# A nanobody against Replication factor A protein 3

The surface covered by this nanobody was a largely hydrophobic stretch near the C-terminus of Replication factor A protein 3 from Chytridiomycetes, made of a helix and its flanking segments.

Target sequence: MNTPRVNSELIGNFKGKTVRIVGRVLSSMEDGTTILESSDGGQVKVKLTSTNGFQQDLYVEVIGKVESDMSIIESSTVEFGDAMDIDSYNKMVLLSLQFPDLF

Starting nanobody: QVQLVQSGGGLVQAGGSLRLSCAASVRISSLNFIGWYRQAPGKQRELVADIIIGGIAEYADSGKGRFTISRDNAKNTVYLQMNRLKPEDTAVYYCHAASFEGIFQTAWGQGTQVTVSS

A model of the two together, with the target as the first chain:
């Protein structure tokens, strides 16, 4: 079963699960505390473990576990650069949950 | 890198029909979605129709019942058949595709003008 793709509105459905989320870095502190603007425009708190932080406005993918407070403890990341078709990504998130066996 | 090449479009009188084509540089059966958006002057780009992976077609309300999306996997081509066209269908139509093969990628076709005269 693939790691489900989520956005900020969906994340609460996945507490205790490992998810995949893409967003634009709004802030990233040296202690790993990072705020992403998710593909639906909402904010998600991520605690980085495998890197020390990201440049503001970078698009990143985070794989990590959803905590009870709706934050994500990161286990891996991929950088997408400073431009991304985030609206198409959000469509992909919604379709992947509607049709999980196809995505 | 996915590349999309569009053909079709043009000027048609209200009530007429057009078929748009979009040829992809990759196997379209492996794309997560491929379809059509349109943008009229001064308006936001909007979905018209797409085919998601697995072959399921989706339609926006604006063209439902008049527009049909289809694909020919052997030709790597998706088609939009537009019937009973109205002046409000006048827009630039863009083919659009997305893929998660490797990293997330999207592609847009070059756009084709559709003009529906009264």
């Amino acid at each position: 079963m693939n790691t489900p793709r989520v956005n900020s509105e969906l994340i609460g459905n996945f507490k205790g699960k490992t998810v995949r989320i893409v967003g634009r870095v709004l802030s990233s502190m040296e202690d790993g505390t990072t705020i992403l603007e998710s593909s639906d425009g909402g904010q998600v708190k991520v605690k980085l473990t495998s890197t020390n932080g990201f440049q503001q406005d970078l698009y990143v993918e985070v794989i990590g576990k959803v905590e009870s407070d709706m934050s994500i403890i990161e286990s891996s990341t991929v950088e997408f650069g400073d431009a991304m078709d985030i609206d198409s990504y959000n469509k992909m998130v919604l379709l992947s949950l509607q049709f999980p066996d196809l995505f | 890198q996915v590349q999309l090449v569009q053909s079709g479009g043009g000027l048609v009188q209200a009530g007429g029909s057009l078929r748009l084509s979009c040829a992809a540089s990759v196997r379209i059966s492996s794309l997560n979605f491929i379809g059509w958006y349109r943008q009229a002057p001064g308006k936001q780009r909007e979905l018209v129709a797409d085919i998601i992976i697995g072959g399921i077609a989706e339609y926006a309300d604006s063209g439902k019942g008049r527009f049909t999306i289809s694909r020919d996997n052997a030709k790597n081509t998706v088609y939009l058949q537009m019937n009973r066209l109205k002046p409000e269908d006048t827009a630039v139509y863009y083919c659009h595709a997305a893929s998660f093969e490797g990293i997330f990628q999207t592609a847009w076709g070059q756009g084709t003008q559709v003009t529906v005269s009264s």

The target's helix presented S88, Y89, K91, M92 and L95, with F80, M84 and D85 before it and F99, L102 and F103 beyond. Nanobody CDR3 covered the near end, CDR1 the middle and CDR2 the far end. Numbering is sequential along each chain and follows no antibody scheme.

All structures and effects on binding were computed with a model that predicts structures and evaluates their interfaces, and none was measured. Each variant carried one substitution in the nanobody and was compared with the current lead, initially the starting sequence.

## CDR2 beside target L95 and F99

Changing I to S at position 52 was predicted to make binding far worse. The isoleucine had rested against target L95 and F99, and with serine there was no reliable model of the complex. A small polar side chain probably left this oily patch uncovered.

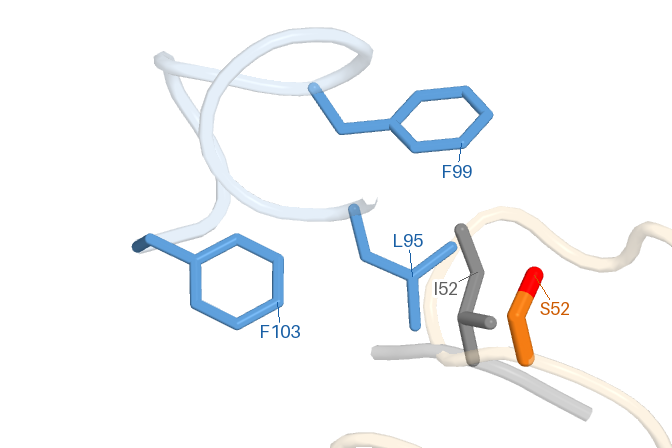
I to S at position 52 near target L95, F99 and F103, with the old side chain gray, the new one orange and target residues blue. The close-ups each come from a single predicted structure, whose polar contacts are dashed; a bond that most other predictions lack is treated as absent in the text.

I to Q at position 52 was expected to reduce affinity. Glutamine is longer than serine, but its polar amide is a poor partner for target L95 and F99. This complex was also too uncertain to read for contacts.

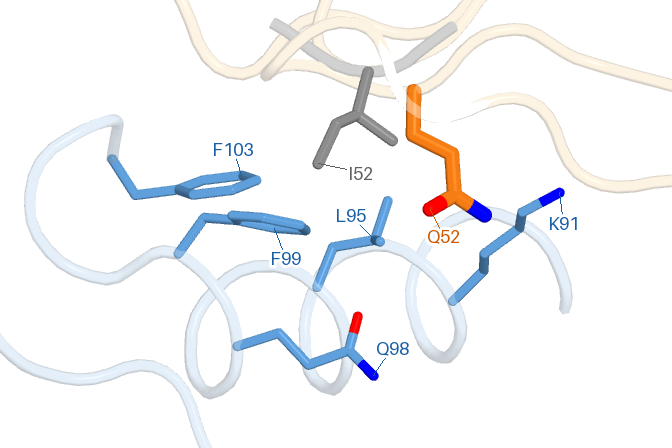
I to Q at position 52, with target K91, L95, Q98, F99 and F103.

The variant with I to N at position 52 was predicted to bind much worse, again without a dependable placement. Asparagine is close to isoleucine in size, which suggested that bulk alone could not replace hydrophobic contact with target L95 and F99.

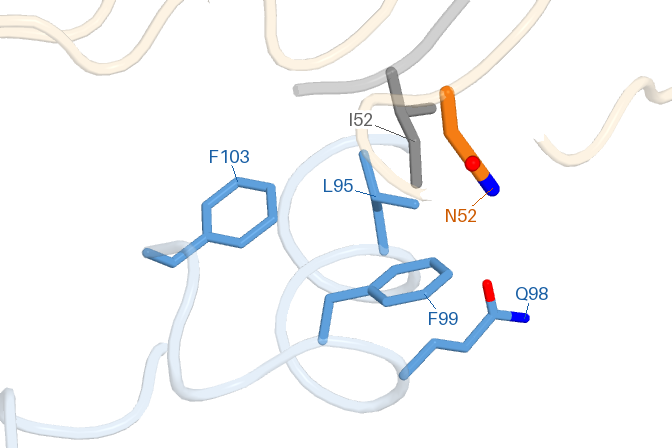
I to N at position 52, with target L95, Q98, F99 and F103.

## CDR3 and CDR2 across the patch

I to L at position 103 was expected to enhance affinity, and this variant became the current lead. Both isomers lay against target F80, on a strand. Leucine branches farther from the backbone and may have suited the loop better, but the unchanged contact did not explain the gain.

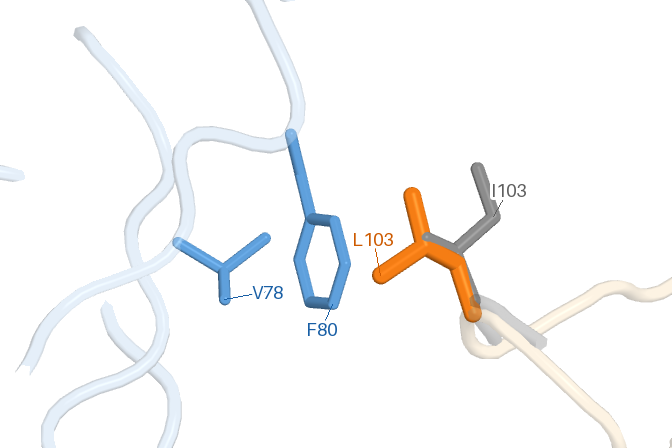
I to L at position 103, with target V78 and F80.

With F to W at position 100, predicted affinity was essentially unchanged, so the phenylalanine stayed. Tryptophan kept its contacts with target R5, Y89, M92 and F103 and also reached V93. There was apparently room for a larger ring, but no benefit from it.

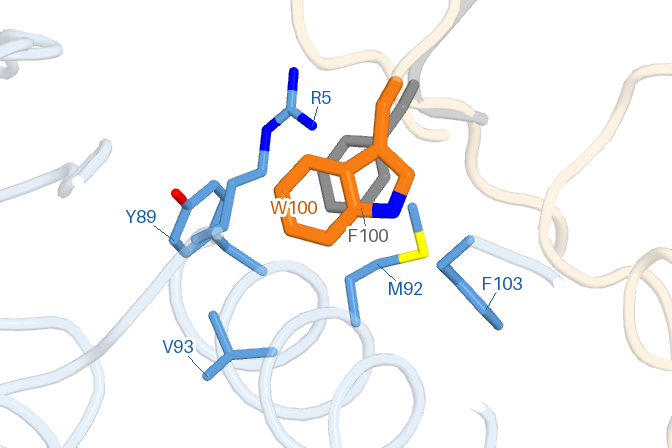
F to W at position 100, with target R5, Y89, M92, V93 and F103.

G to M at position 54 was predicted to bind worse. Glycine had only grazed target L102, whereas methionine settled against it, so the added contact did not account for the loss. CDR2 may have needed the backbone freedom that glycine allows.

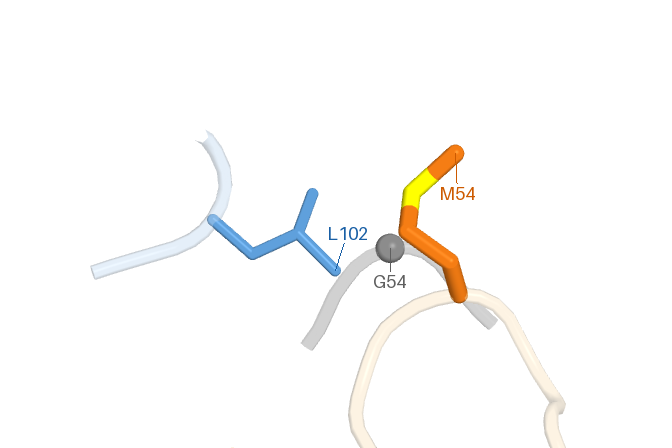
G to M at position 54, with target L102.

Replacing L with F at position 103 left expected affinity about the same. The new ring met target F80 as leucine had, and pairing aromatic side chains offered no evident advantage.

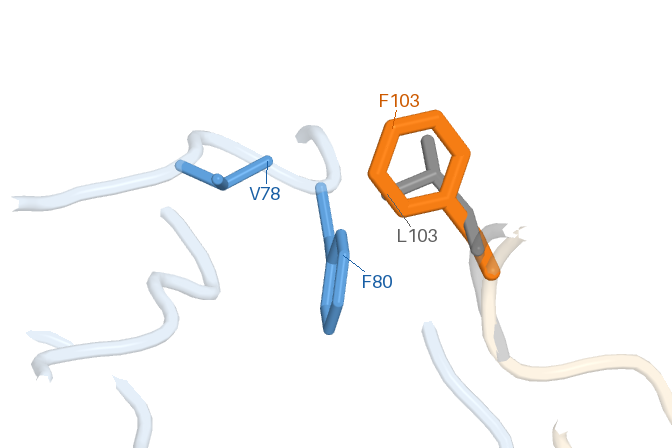
L to F at position 103, with target V78 and F80.

L to S at position 103 was likewise predicted to bind about as well as the current lead, although serine made no lasting contact with the target. Touching target F80 from this position therefore seemed dispensable. Leucine was retained.

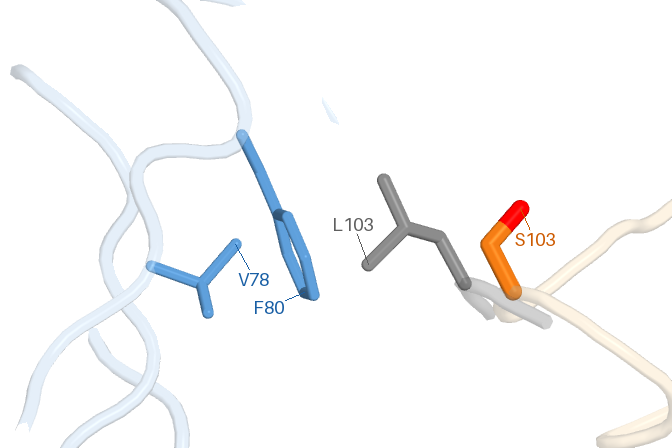
L to S at position 103, with target V78 and F80.

I to L at position 52 was expected to reduce affinity, even though leucine still lay against target L95 and F99. Together with the polar substitutions, this suggested that the site needed both a hydrophobic side chain and the particular branching of isoleucine.

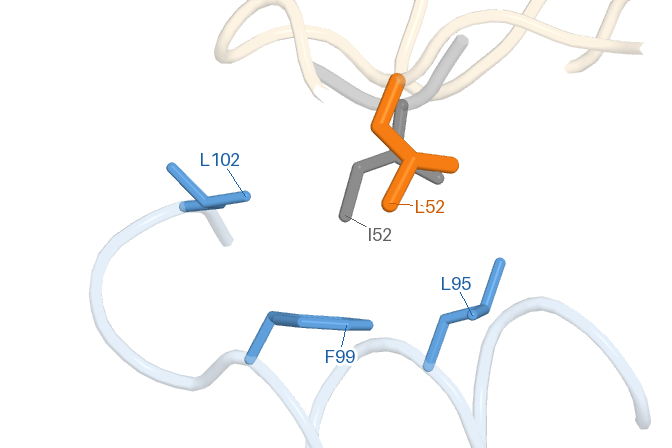
I to L at position 52, with target L95, F99 and L102.

## CDR3 along the target helix

H to R at position 96 was predicted to bind far worse. Histidine had formed a hydrogen bond to target S88 in the current lead, and the arginine variant could not be placed with confidence. Despite the acidic target D85 nearby, the long cationic side chain may have been too large to fit.

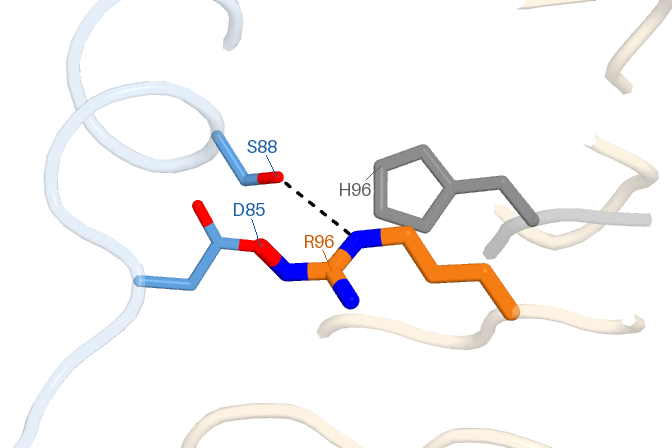
H to R at position 96, with target D85 and S88.

A to S at position 98 was expected to reduce affinity sharply. The alanine methyl had touched target M92, while serine gave no trustworthy complex. Burying a hydroxyl beside methionine, without a hydrogen-bonding partner, could explain so large a cost from so small a change.

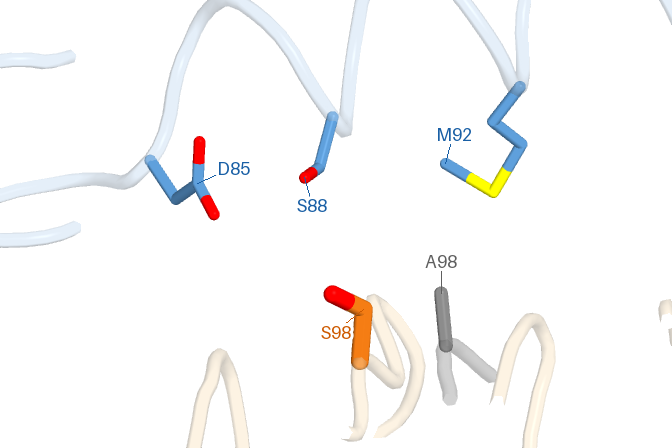
A to S at position 98, with target D85, S88 and M92.

The variant carrying F to L at position 100 was predicted to bind better and became the current lead. Leucine kept the contacts with target R5 and M92 but gave up Y89 and F103. Elsewhere, nanobody H96 gained a hydrogen bond to target D85, nanobody Y37 lost its bond to target K91, and nanobody A98 drew away from target M92. The smaller side chain may have let the interface settle differently, though no single contact could be credited.

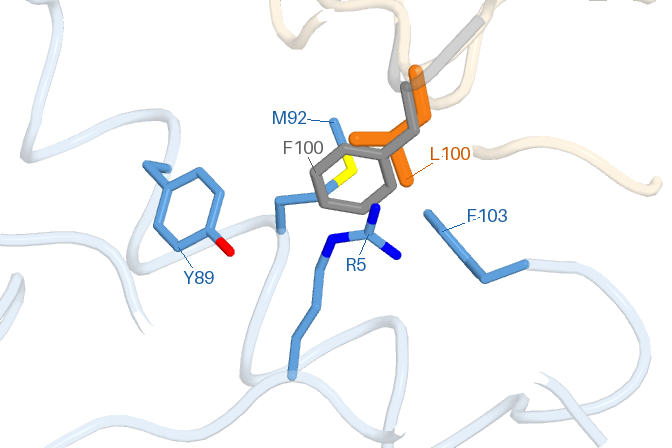
F to L at position 100, with target R5, Y89, M92 and F103.

## The two ends of the interface

I to A at position 53 was expected to reduce affinity. Isoleucine had covered target L102 and F103, whereas alanine only brushed L102. A methyl group was probably too short to shield these hydrophobic residues from water.

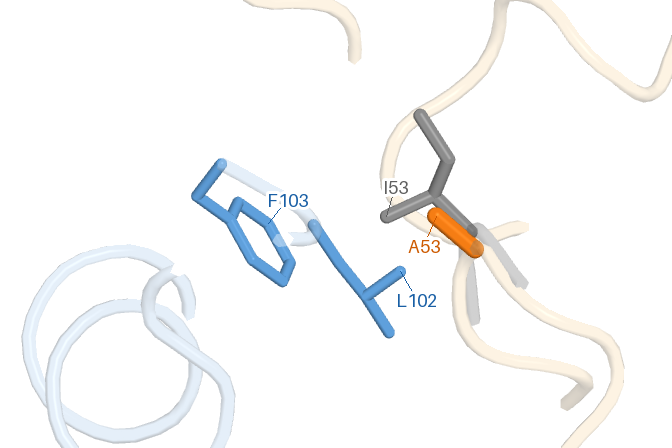
I to A at position 53, with target L102 and F103.

With T to K at position 106, the nanobody was predicted to bind much worse. Lysine still touched target D85 but lost threonine's hydrogen bond to it and formed no salt bridge in return. Nanobody L100, L103 and F104 lost contact with target R5, V78 and F80, respectively. Nanobody F33 gained contact with target S88, and nanobody E58 formed a salt bridge with target K91, but these gains apparently could not offset the disturbance to CDR3.

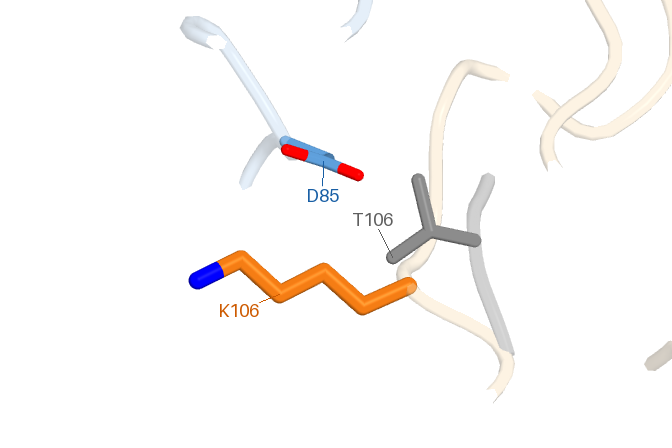
T to K at position 106 beside target D85, with the old binder overlaid on the new pose.

## The central helix and its neighbours

N to I at position 32, in CDR1, was expected to enhance affinity, making this variant the current lead. Both side chains lay against target M92 and F103, so the likely benefit was replacing a polar amide with hydrocarbon on a nonpolar surface. Nanobody L100 also regained target F103, while nanobody F33 left target M92 and L95 and met S88.

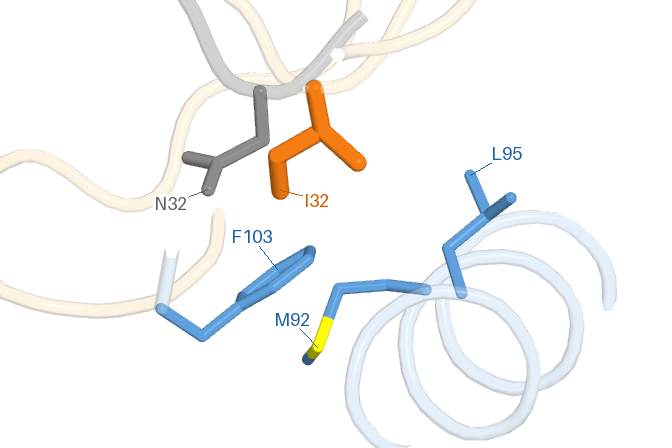
N to I at position 32, with target M92, L95 and F103.

F to R at position 104 was predicted to bind far worse. The ring had nestled among target M84, S88, Y89 and M92, and arginine yielded no credible complex. This mostly nonpolar site probably could not compensate for burying a charge.

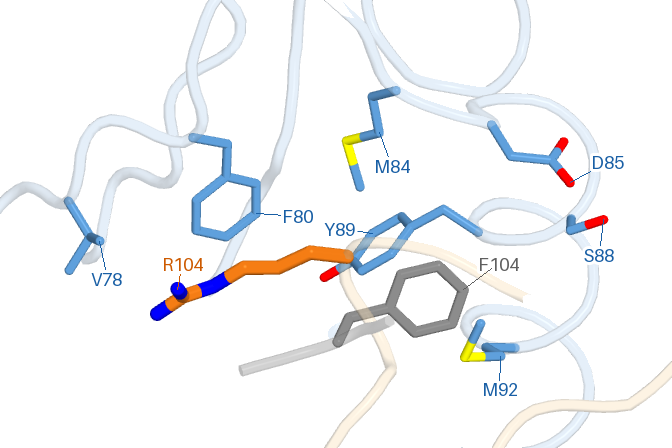
F to R at position 104, with target V78, F80, M84, D85, S88, Y89 and M92.

I to L at position 56 made no appreciable difference to predicted affinity, and isoleucine stayed. It had touched target F99, while leucine had no consistent partner, suggesting that this contact contributed little.

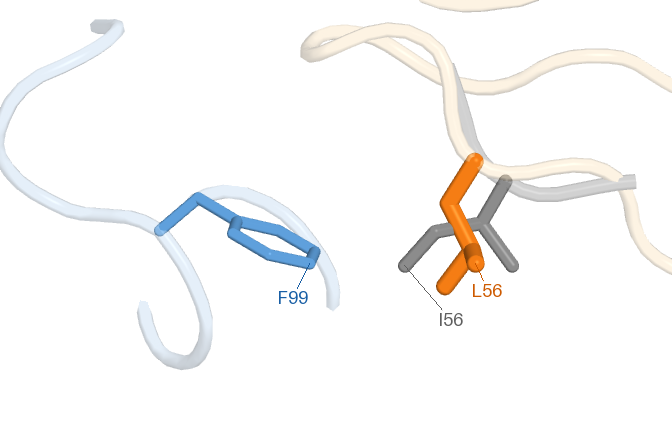
I to L at position 56, with target F99.

F to E at position 33 was expected to reduce affinity. Phenylalanine had leaned on target S88 and K91, but glutamate scarcely reached K91 despite their opposite charges. A ring lying along the lysine's hydrocarbon stem seemed more useful than an extra acid.

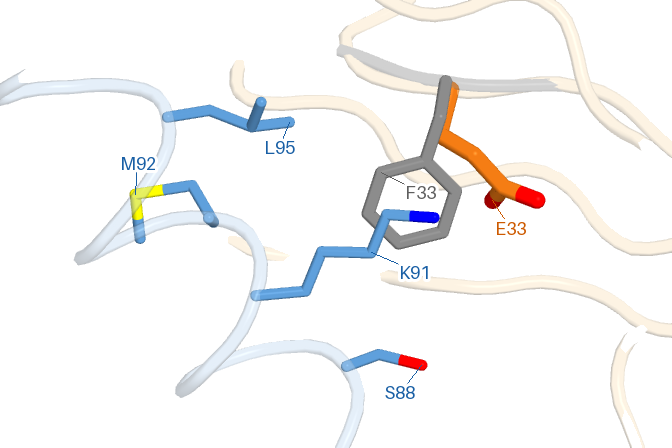
F to E at position 33, with target S88, K91, M92 and L95.

The variant with F to S at position 104 was predicted to bind much worse, and its placement was unreliable. Serine was too small to span target M84, S88, Y89 and M92. Since a small neutral residue and a large charged one both fared badly, the hydrophobic ring itself appeared important.

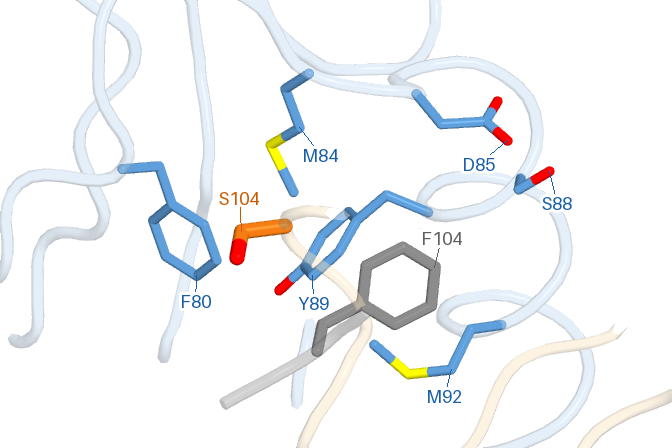
F to S at position 104, overlaid on the earlier design's pose, with target F80, M84, D85, S88, Y89 and M92.

## The interface as a whole

The best design combined N to I at position 32, F to L at position 100 and I to L at position 103. It was predicted to bind far better than the starting nanobody, with a confidently modelled interface.

Final nanobody: QVQLVQSGGGLVQAGGSLRLSCAASVRISSLIFIGWYRQAPGKQRELVADIIIGGIAEYADSGKGRFTISRDNAKNTVYLQMNRLKPEDTAVYYCHAASLEGLFQTAWGQGTQVTVSS

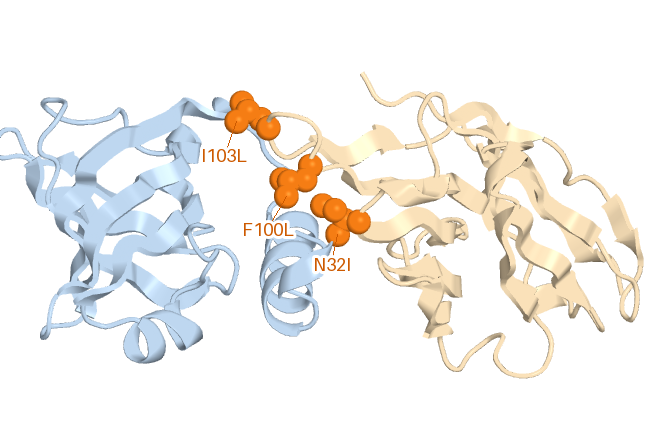
The final complex, with the target pale blue, the nanobody pale orange and side chains that differ from the start as orange spheres.

The predictions favored a binder that covered the target's hydrophobic surface with well-fitting nonpolar side chains. Nanobody F104 supplied a ring among target M84, Y89 and M92, with nanobody I32 and L100 covering target M92 and F103. In CDR2, I52 suited target L95 and F99, and I53 had the reach for target L102 and F103. Nanobody positions 56 and 103 were more forgiving.

At the polar sites, the predictions favored nanobody H96 and T106 as hydrogen-bonding partners for target D85, and the ring of nanobody F33 against target K91. Nanobody D50 kept its salt bridge to that lysine but was never varied.

The changes to avoid, by these predictions, were polar residues at nanobody positions 52, 98 and 104, leucine at 52, a shortened side chain at 53 and methionine in place of G54. Long charged side chains at 33, 96 and 106 were also disfavored, even with an opposite charge nearby on the target.